Scientist: The target is the toxin component of a toxin-antitoxin system from Terrabacteria group bacteria, possibly just one domain of it.

Its sequence is MKHNEKRVPHYNLKLIKELIRQRKYLIRKIAIENALCDFDLKYRDIISYVLNIENSYFYKSMTSEYDNKLWQDVYHVPIGKEIAYVKLQIVSDESVVIQFKRK

The starting binder, a nanobody, is QVQLQESGGGLVQAGGSLRLSCAASGTIFSIDVMGWYRQAPGKEREFVATITRGGSTNYADSVKGRFTISRDNAKNTVYLQMNSLKPEDTAVYYCAVEVLGPSGDIGLRVYWGQGTQVTVSS

The predicted pose of the binder on its target:
């Protein structure tokens, strides 16, 4: 199934961050595993980096391969000298960290 | 899969004390952080205090010196001792726990209690 893509955010970044501050969030298992493996970061570090994402880090929005109505926003997030591929969405009034891996 | 049961709320006069408790039960792999949050009418939910499994604590500035968080790891229970209560402490208090471990594809999920009302009268 082909993905749809667009070059504008689907979700409001301020809302993503606000939901995280309200502890309305979850982090996918693969995101935690990759953040540790690729960057030696713990899950609290993931949250810290997401809260500091700037709009200029936005790369693209794309639909899920499992549901073409479910948009996912991708940011390229600097971590020291490296770049993280960070994929985010809002589902059921919660922010979801879908991916957090080396670009 | 995780249920939180809060208790200890109620009505108290300014200057008084209350002790909140929150017990976590169900299928629990690992609880890293337990905490308390509160929400006054018309306001956003705000952080009150957290405690890690190792006992490290963190408090909101507005409650430092008056509130003490503690936990019993064997019972998966977190407590909030609230002293020198003020009318501005009036809110619904929510217990929250961060659960680490496999639950399908989820690596970390925050579970919330239903809340317990604390009302401080002047």
């Amino acid at each position: 199934m082909k993905h749809n893509e667009k070059r504008v955010p689907h979700y409001n970044l301020k809302l993503i961050k606000e939901l995280i501050r309200q502890r309305k969030y979850l982090i996918r298992k693969i995101a935690i595993e990759n953040a540790l493996c690729d960057f030696d970061l713990k899950y609290r570090d993931i949250i810290s980096y997401v809260l500091n994402i700037e709009n200029s880090y936005f790369y693209k929005s794309m639909t899920s391969e499992y549901d073409n109505k479910l948009w996912q926003d991708v940011y390229h997030v600097p971590i020291g000298k490296e770049i993280a591929y960070v994929k985010l969405q809002i589902v059921s009034d919660e922010s979801v960290v879908i991916q957090f891996k080396r670009k | 899969q995780v249920q939180l049961q809060e208790s200890g709320g109620g009505l108290v006069q300014a200057g008084g004390s209350l002790r909140l408790s929150c017990a976590a039960s169900g299928t629990i792999f690992s609880i890293d952080v337990m905490g308390w949050y509160r929400q006054a009418p018309g306001k956003e939910r705000e952080f009150v205090a957290t405690i890690t499994r190792g006992g490290s604590t963190n408090y909101a500035d507005s409650v430092k010196g008056r509130f003490t968080i503690s936990r019993d790891n064997a019972k998966n229970t977190v407590y909030l001792q609230m002293n020198s209560l003020k009318p501005e402490d009036t809110a619904v208090y929510y217990c929250a726990v961060e659960v680490l471990g496999p639950s399908g594809d989820i690596g970390l999920r925050v579970y919330w209690g239903q809340g317990t009302q604390v009302t401080v009268s002047s």

Which site does it cover?

Colleague: It covers the target's strand from Y25 to R28, the loop at R23 and K24, nearby helical residues including K29, I32, Y43 and R44, and E94 on another strand. Numbering runs sequentially along each chain, with no antibody scheme. All the structures and effects on binding here are model predictions, not laboratory measurements.

The binder's CDR3 loop runs along that strand, making backbone hydrogen bonds to the target's I27 and K29. Binder residues Y37, E98, V110 and W112 surround the target's R23, while D32, E98, L100 and L108 meet its Y43.

Scientist: What happens with V110->Q in the binder's CDR3?

Colleague: Predicted affinity falls sharply. V110 rests against the target's R23 and Y25, and with glutamine the model cannot place the binder reliably. A longer, polar side chain probably suits that spot less well than compact, nonpolar valine.

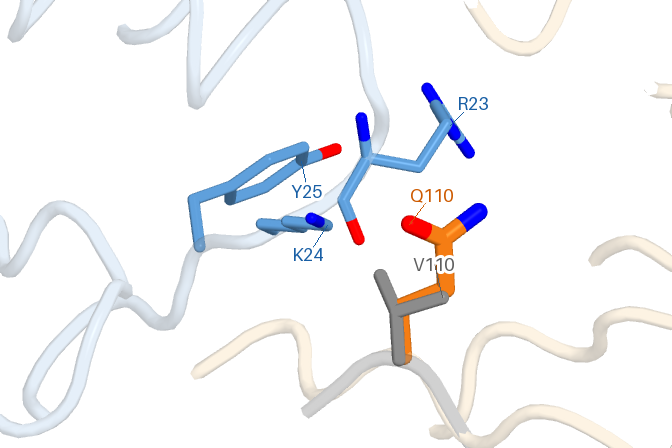
V110->Q overlaid on the parent's pose near target R23, K24 and Y25, with the old side chain gray, the new one orange and target residues blue. Only one of the repeated predictions is pictured each time, with dashes for its possible hydrogen bonds; the discussion ignores those that don't recur across predictions.

Scientist: And G104->W, G107->Q and L108->K together, all in CDR3?

Colleague: That is a large predicted loss, with no dependable pose. In the parent, G107 and L108 hydrogen-bond to the target's I27 backbone, L108 lies against its Y25 and Y43, and G104 only grazes its K29. Added bulk or a charge between the tyrosines could be responsible.

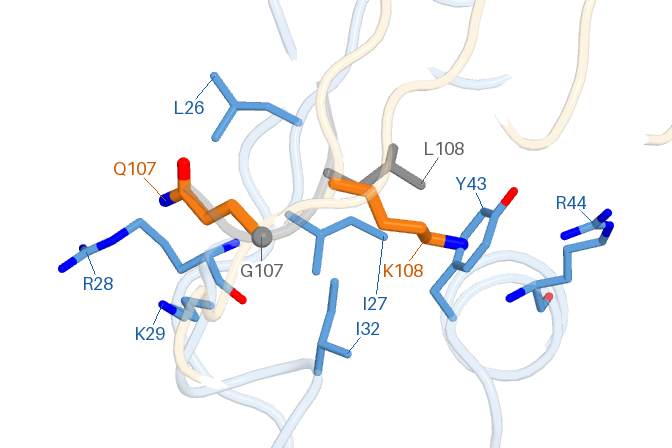
L108->K and G107->Q on the parent's pose, near target I27, K29 and Y43.

Scientist: What about shortening a CDR3 acid with E98->D?

Colleague: Predicted affinity increases, and this variant becomes the parent. Aspartate, like glutamate, forms a salt bridge with the target's R23 and both hydrogen-bonds to and packs against its Y43. The contacts are the same, so they don't explain the gain.

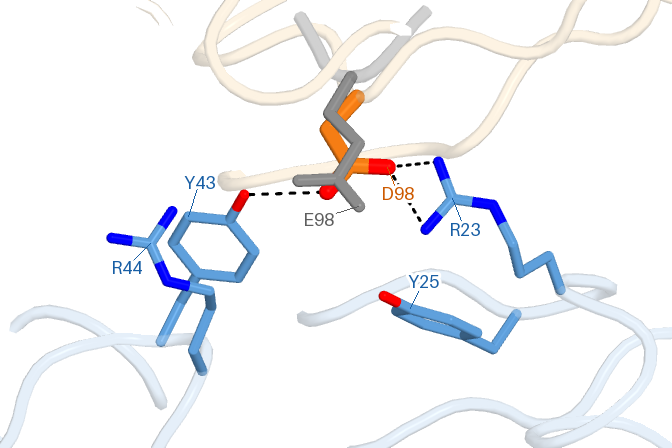
E98->D beside target R23, Y25 and Y43.

Scientist: How does D32->N in CDR1 do alongside I106->V in CDR3?

Colleague: The pair comes out far behind in the prediction, and its placement is uncertain. D32 hydrogen-bonds to the target's Y43 and pairs with its R44, whereas I106 only brushes its I27 and K29. Losing the negative charge is a plausible cause, though neither mutation is isolated.

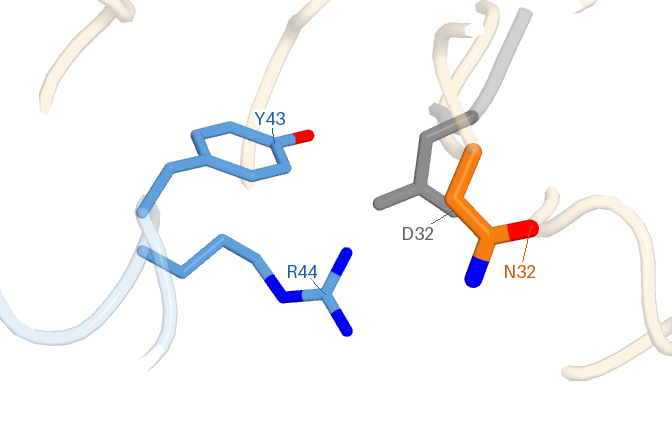
D32->N on the parent's pose, near target Y43 and R44.

Scientist: Suppose the only mutation is L100->F, in CDR3.

Colleague: It is predicted to diminish binding greatly. L100 leans on the target's Y43. Phenylalanine could in principle pack against that ring too, but in this parent it yields no trustworthy pose, and the contacts don't reveal why.

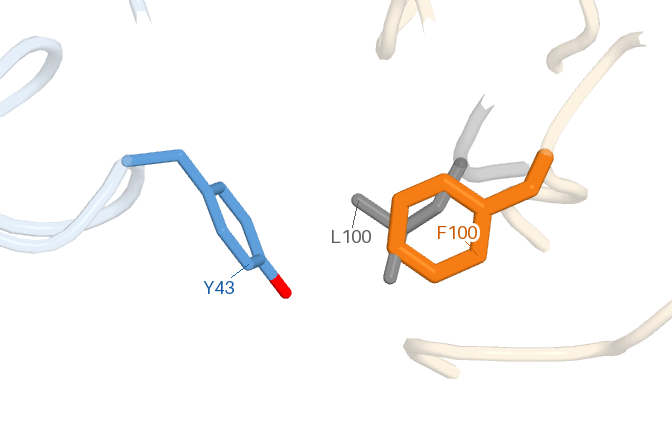
L100->F beside target Y43.

Scientist: What do L108->F and V110->S do?

Colleague: Predicted affinity decreases steeply, and the binder finds no settled position. Both original residues press on the target's Y25, with L108 also reaching Y43 and V110 reaching R23. Enlarging one while making the other small and polar may spoil a shared hydrophobic patch.

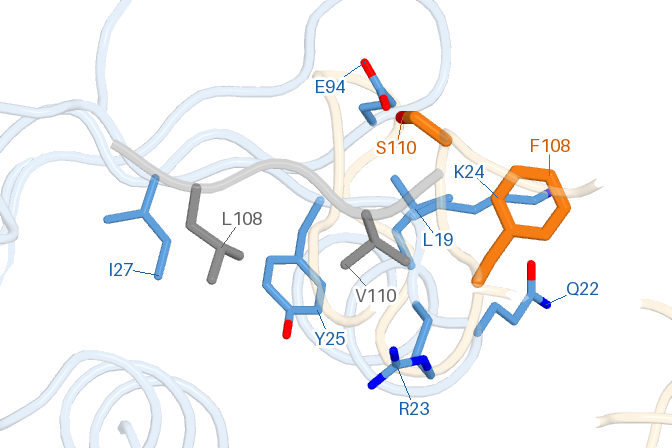
L108->F and V110->S on the parent's pose, near target R23, Y25 and I27.

Scientist: Take A96->Y, L108->R and R109->Q, again in CDR3.

Colleague: The prediction shows a heavy loss, without a reliable complex. Glutamine cannot keep R109's salt bridge to the target's E94, and arginine puts a charge where L108 meets the tyrosines. Tyrosine also adds bulk where A96 just skims the target's R23. Any of these might contribute.

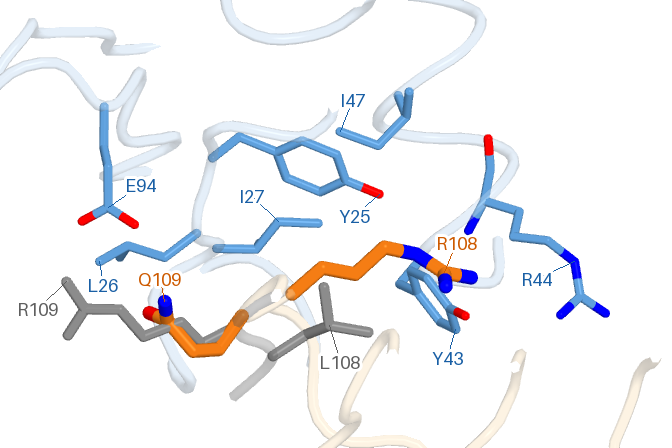
L108->R and R109->Q on the parent's pose, near target Y25, L26, Y43 and E94.

Scientist: What does D32->H do by itself?

Colleague: Predicted affinity drops a long way. D32 contacts the target's Y43 and R44, while the histidine variant cannot be positioned with confidence. This mutation stands alone, so the position matters, perhaps because a mostly neutral ring is a poor substitute for an acid near an arginine.

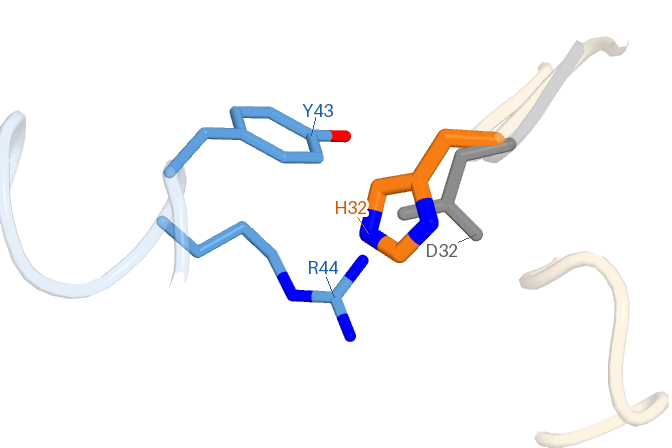
D32->H on the parent's pose, near target Y43 and R44.

Scientist: And the combination of D98->N, G107->R and L108->I?

Colleague: It lands well behind the parent in the prediction, with no convincing pose. Asparagine removes the charge that pairs D98 with the target's R23. The other two mutations add bulk and branching where the binder's backbone meets the target's I27, so the cause remains open.

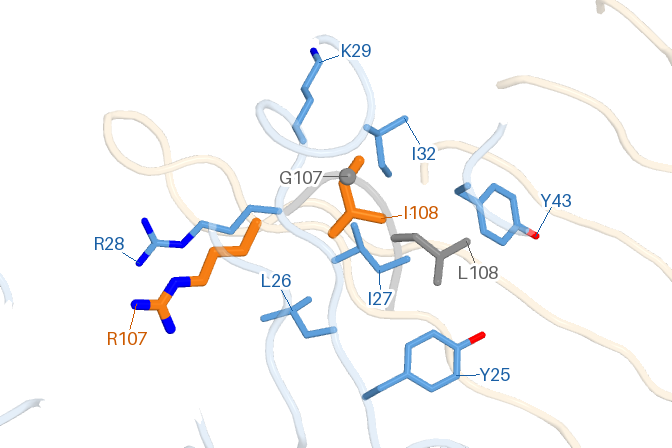
L108->I and G107->R near target Y25, I27 and Y43.

Scientist: How about L100->E, G104->R and L108->G?

Colleague: These are predicted to diminish binding severely, leaving the pose unresolved. Both leucines that cover the target's Y43 are gone, and arginine brings a positive charge toward its K29. Lost packing and repulsion are both reasonable guesses.

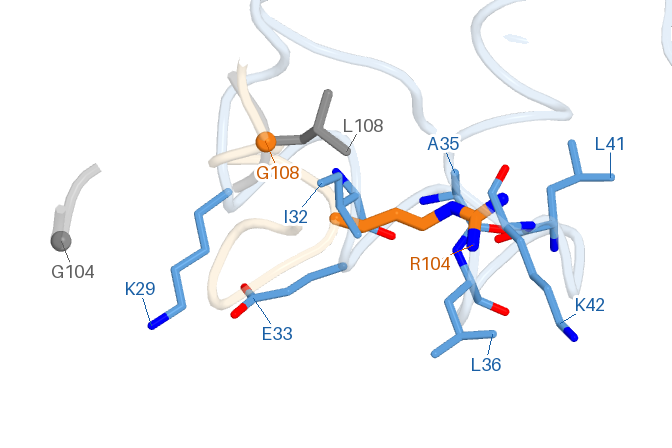
L108->G and G104->R on the parent's pose, near target K29, I32 and L36.

Scientist: What if two tyrosines go in, I106->Y and G107->Y?

Colleague: Predicted affinity falls substantially, and no credible arrangement emerges. I106 makes only glancing contact in the parent, but G107 bonds to the target's I27 backbone. Two large rings may crowd that pairing or reshape the loop.

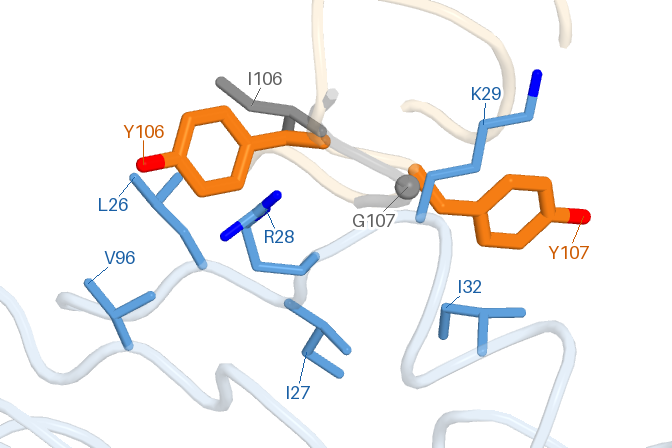
G107->Y and I106->Y near target L26, I27, R28 and K29.

Scientist: Where do D98->V, L100->V and G107->R leave the design?

Colleague: Far behind in the prediction, again with an uncertain pose. Valine at 98 can form neither the salt bridge to the target's R23 nor the hydrogen bond to its Y43. Valine at 100 has less reach, and arginine replaces the glycine facing the strand. Their effects can't be separated.

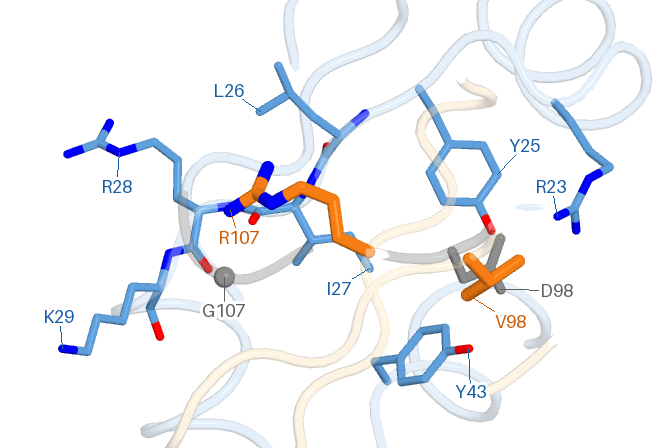
G107->R and D98->V on the parent's pose, near target R23, I27 and Y43.

Scientist: What about S30->R in CDR1, with D98->E and L100->F?

Colleague: This is a predicted gain, and all three carry into the new parent. E98 keeps the salt bridge to the target's R23 and the hydrogen bond to its Y43, and now packs against R23. F100 lies on Y43, although the binder's L108 loses its packing with the target's Y25. Position 30 makes no lasting contact before or after.

Phenylalanine fares badly in the D98 parent, so its effect evidently depends on context. The longer E98 may accommodate it, but R30 could matter too.

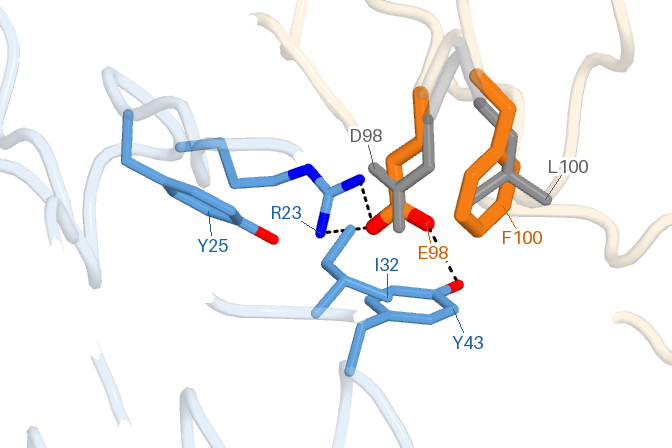
D98->E and L100->F near target R23, I32 and Y43.

Scientist: From that parent, what do D32->E and the CDR3 mutation G101->L do?

Colleague: Predicted affinity rises, and both are kept. E32 still packs on the target's Y43 but gives up the hydrogen bond to it and the salt bridge to R44, so those bonds are dispensable here. L101 grazes the target's K29, where glycine made no steady contact. Elsewhere, the binder's F100 gains packing on the target's I32, and I106 on its L26. That extra hydrophobic contact may explain the gain, but neither mutation can be credited alone.

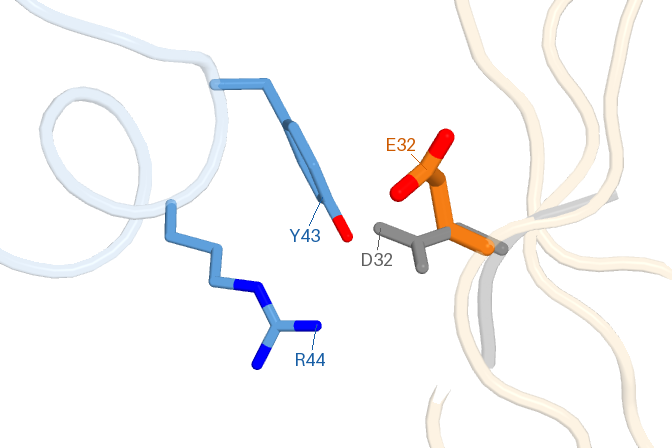
D32->E beside target Y43 and R44.

Scientist: And L101->D, G104->S and V110->G?

Colleague: They bring a large predicted loss. G110 scarcely reaches the target's R23 and Y25 and lacks valine's backbone bond to Y25. D101 loses the light contact with the target's K29, while S104 keeps its own. The binder's E98 leaves Y43 for a hydrogen bond to Y25, and W112 loses its bond to the R23 backbone. Removing valine may loosen this whole cluster.

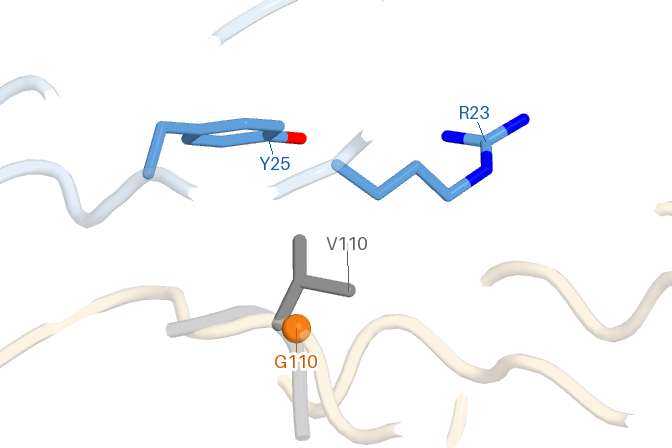
V110->G beside target R23 and Y25.

Scientist: How do F100->P and R109->Y fare?

Colleague: Predicted affinity decreases greatly, and the model settles on no pose. F100 covers the target's I32 and Y43, while R109 lies on its L26 and pairs with its E94. Proline offers less surface and constrains the loop, and tyrosine has no positive charge, so either could be costly.

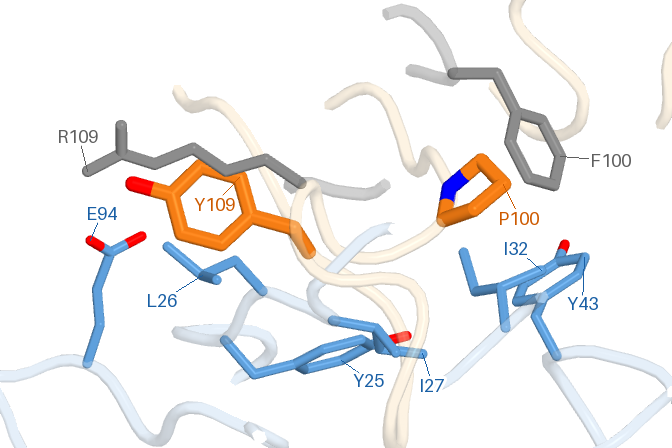
R109->Y and F100->P on the parent's pose, near target L26, I32, Y43 and E94.

Scientist: What about D105->S with G107->P, both in CDR3?

Colleague: The pair is predicted to diminish binding sharply, with no secure placement. In the parent, D105 and G107 make backbone hydrogen bonds to the target's K29 and I27, respectively. Serine could keep such a bond, but proline has no amide hydrogen and restricts the backbone, making it the likelier culprit.

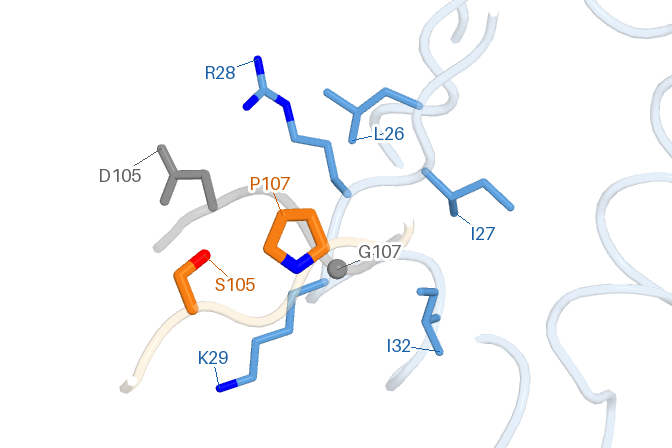
G107->P and D105->S near target I27, R28 and K29.

Scientist: And L101->D, L108->Y and V110->S together?

Colleague: This variant comes out far behind in the prediction, despite some added contacts. Y108 keeps leucine's contact with the target's Y43 and backbone bond to I27, and adds packing on Y25 and I27. S110 trades valine's packing for hydrogen bonds to the target's R23 and Y25 backbone, and D101 has no steady partner. Meanwhile, the binder's E98 loses Y43, and its framework residues E44 and R45 approach like charges, the target's E18 and K24. These costs seem to outweigh the additions.

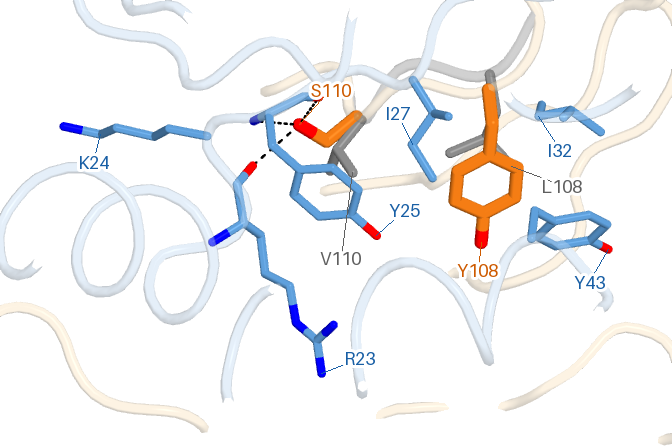
L108->Y and V110->S near target R23, Y25, I27 and Y43.

Scientist: Which design is best overall?

Colleague: The one carrying S30->R, D32->E, L100->F and G101->L, with position 98 back at glutamate. Its predicted affinity is far above the starting design's, and its interface is modelled with confidence.

Its sequence is QVQLQESGGGLVQAGGSLRLSCAASGTIFRIEVMGWYRQAPGKEREFVATITRGGSTNYADSVKGRFTISRDNAKNTVYLQMNSLKPEDTAVYYCAVEVFLPSGDIGLRVYWGQGTQVTVSS

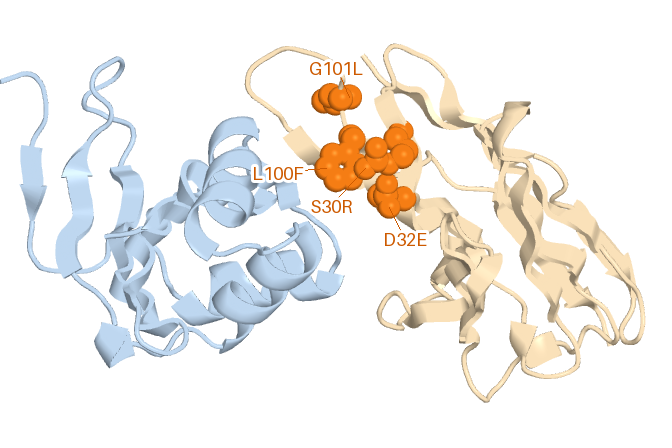
The whole final complex, with the target pale blue, the binder pale orange and side chains that differ from the start as orange spheres.

Scientist: So what does this target want from a binder?

Colleague: The predictions favor a CDR3 whose backbone pairs with the target's Y25, I27 and K29 through binder positions 110, 107, 108 and 105. The target's R23 is best met by an acid at 98, supported by Y37, W112 and a compact, nonpolar valine at 110. Its Y43 suits leucine at 108, an acid at 32 and a hydrophobic residue at 100, where phenylalanine also reaches the target's I32 but is favored only in company with E98 and R30. Binder residues I106 and R109 cover the target's L26, and R109 pairs with its E94.

The predictions disfavor glutamine at 110 and histidine at 32. Variants that replace G107, L108 or R109, shrink V110 or remove the acid at 98 also fall behind, though that evidence comes from combined mutations. Extra contacts are best avoided when they come at the expense of the packing around the target's R23 and Y43.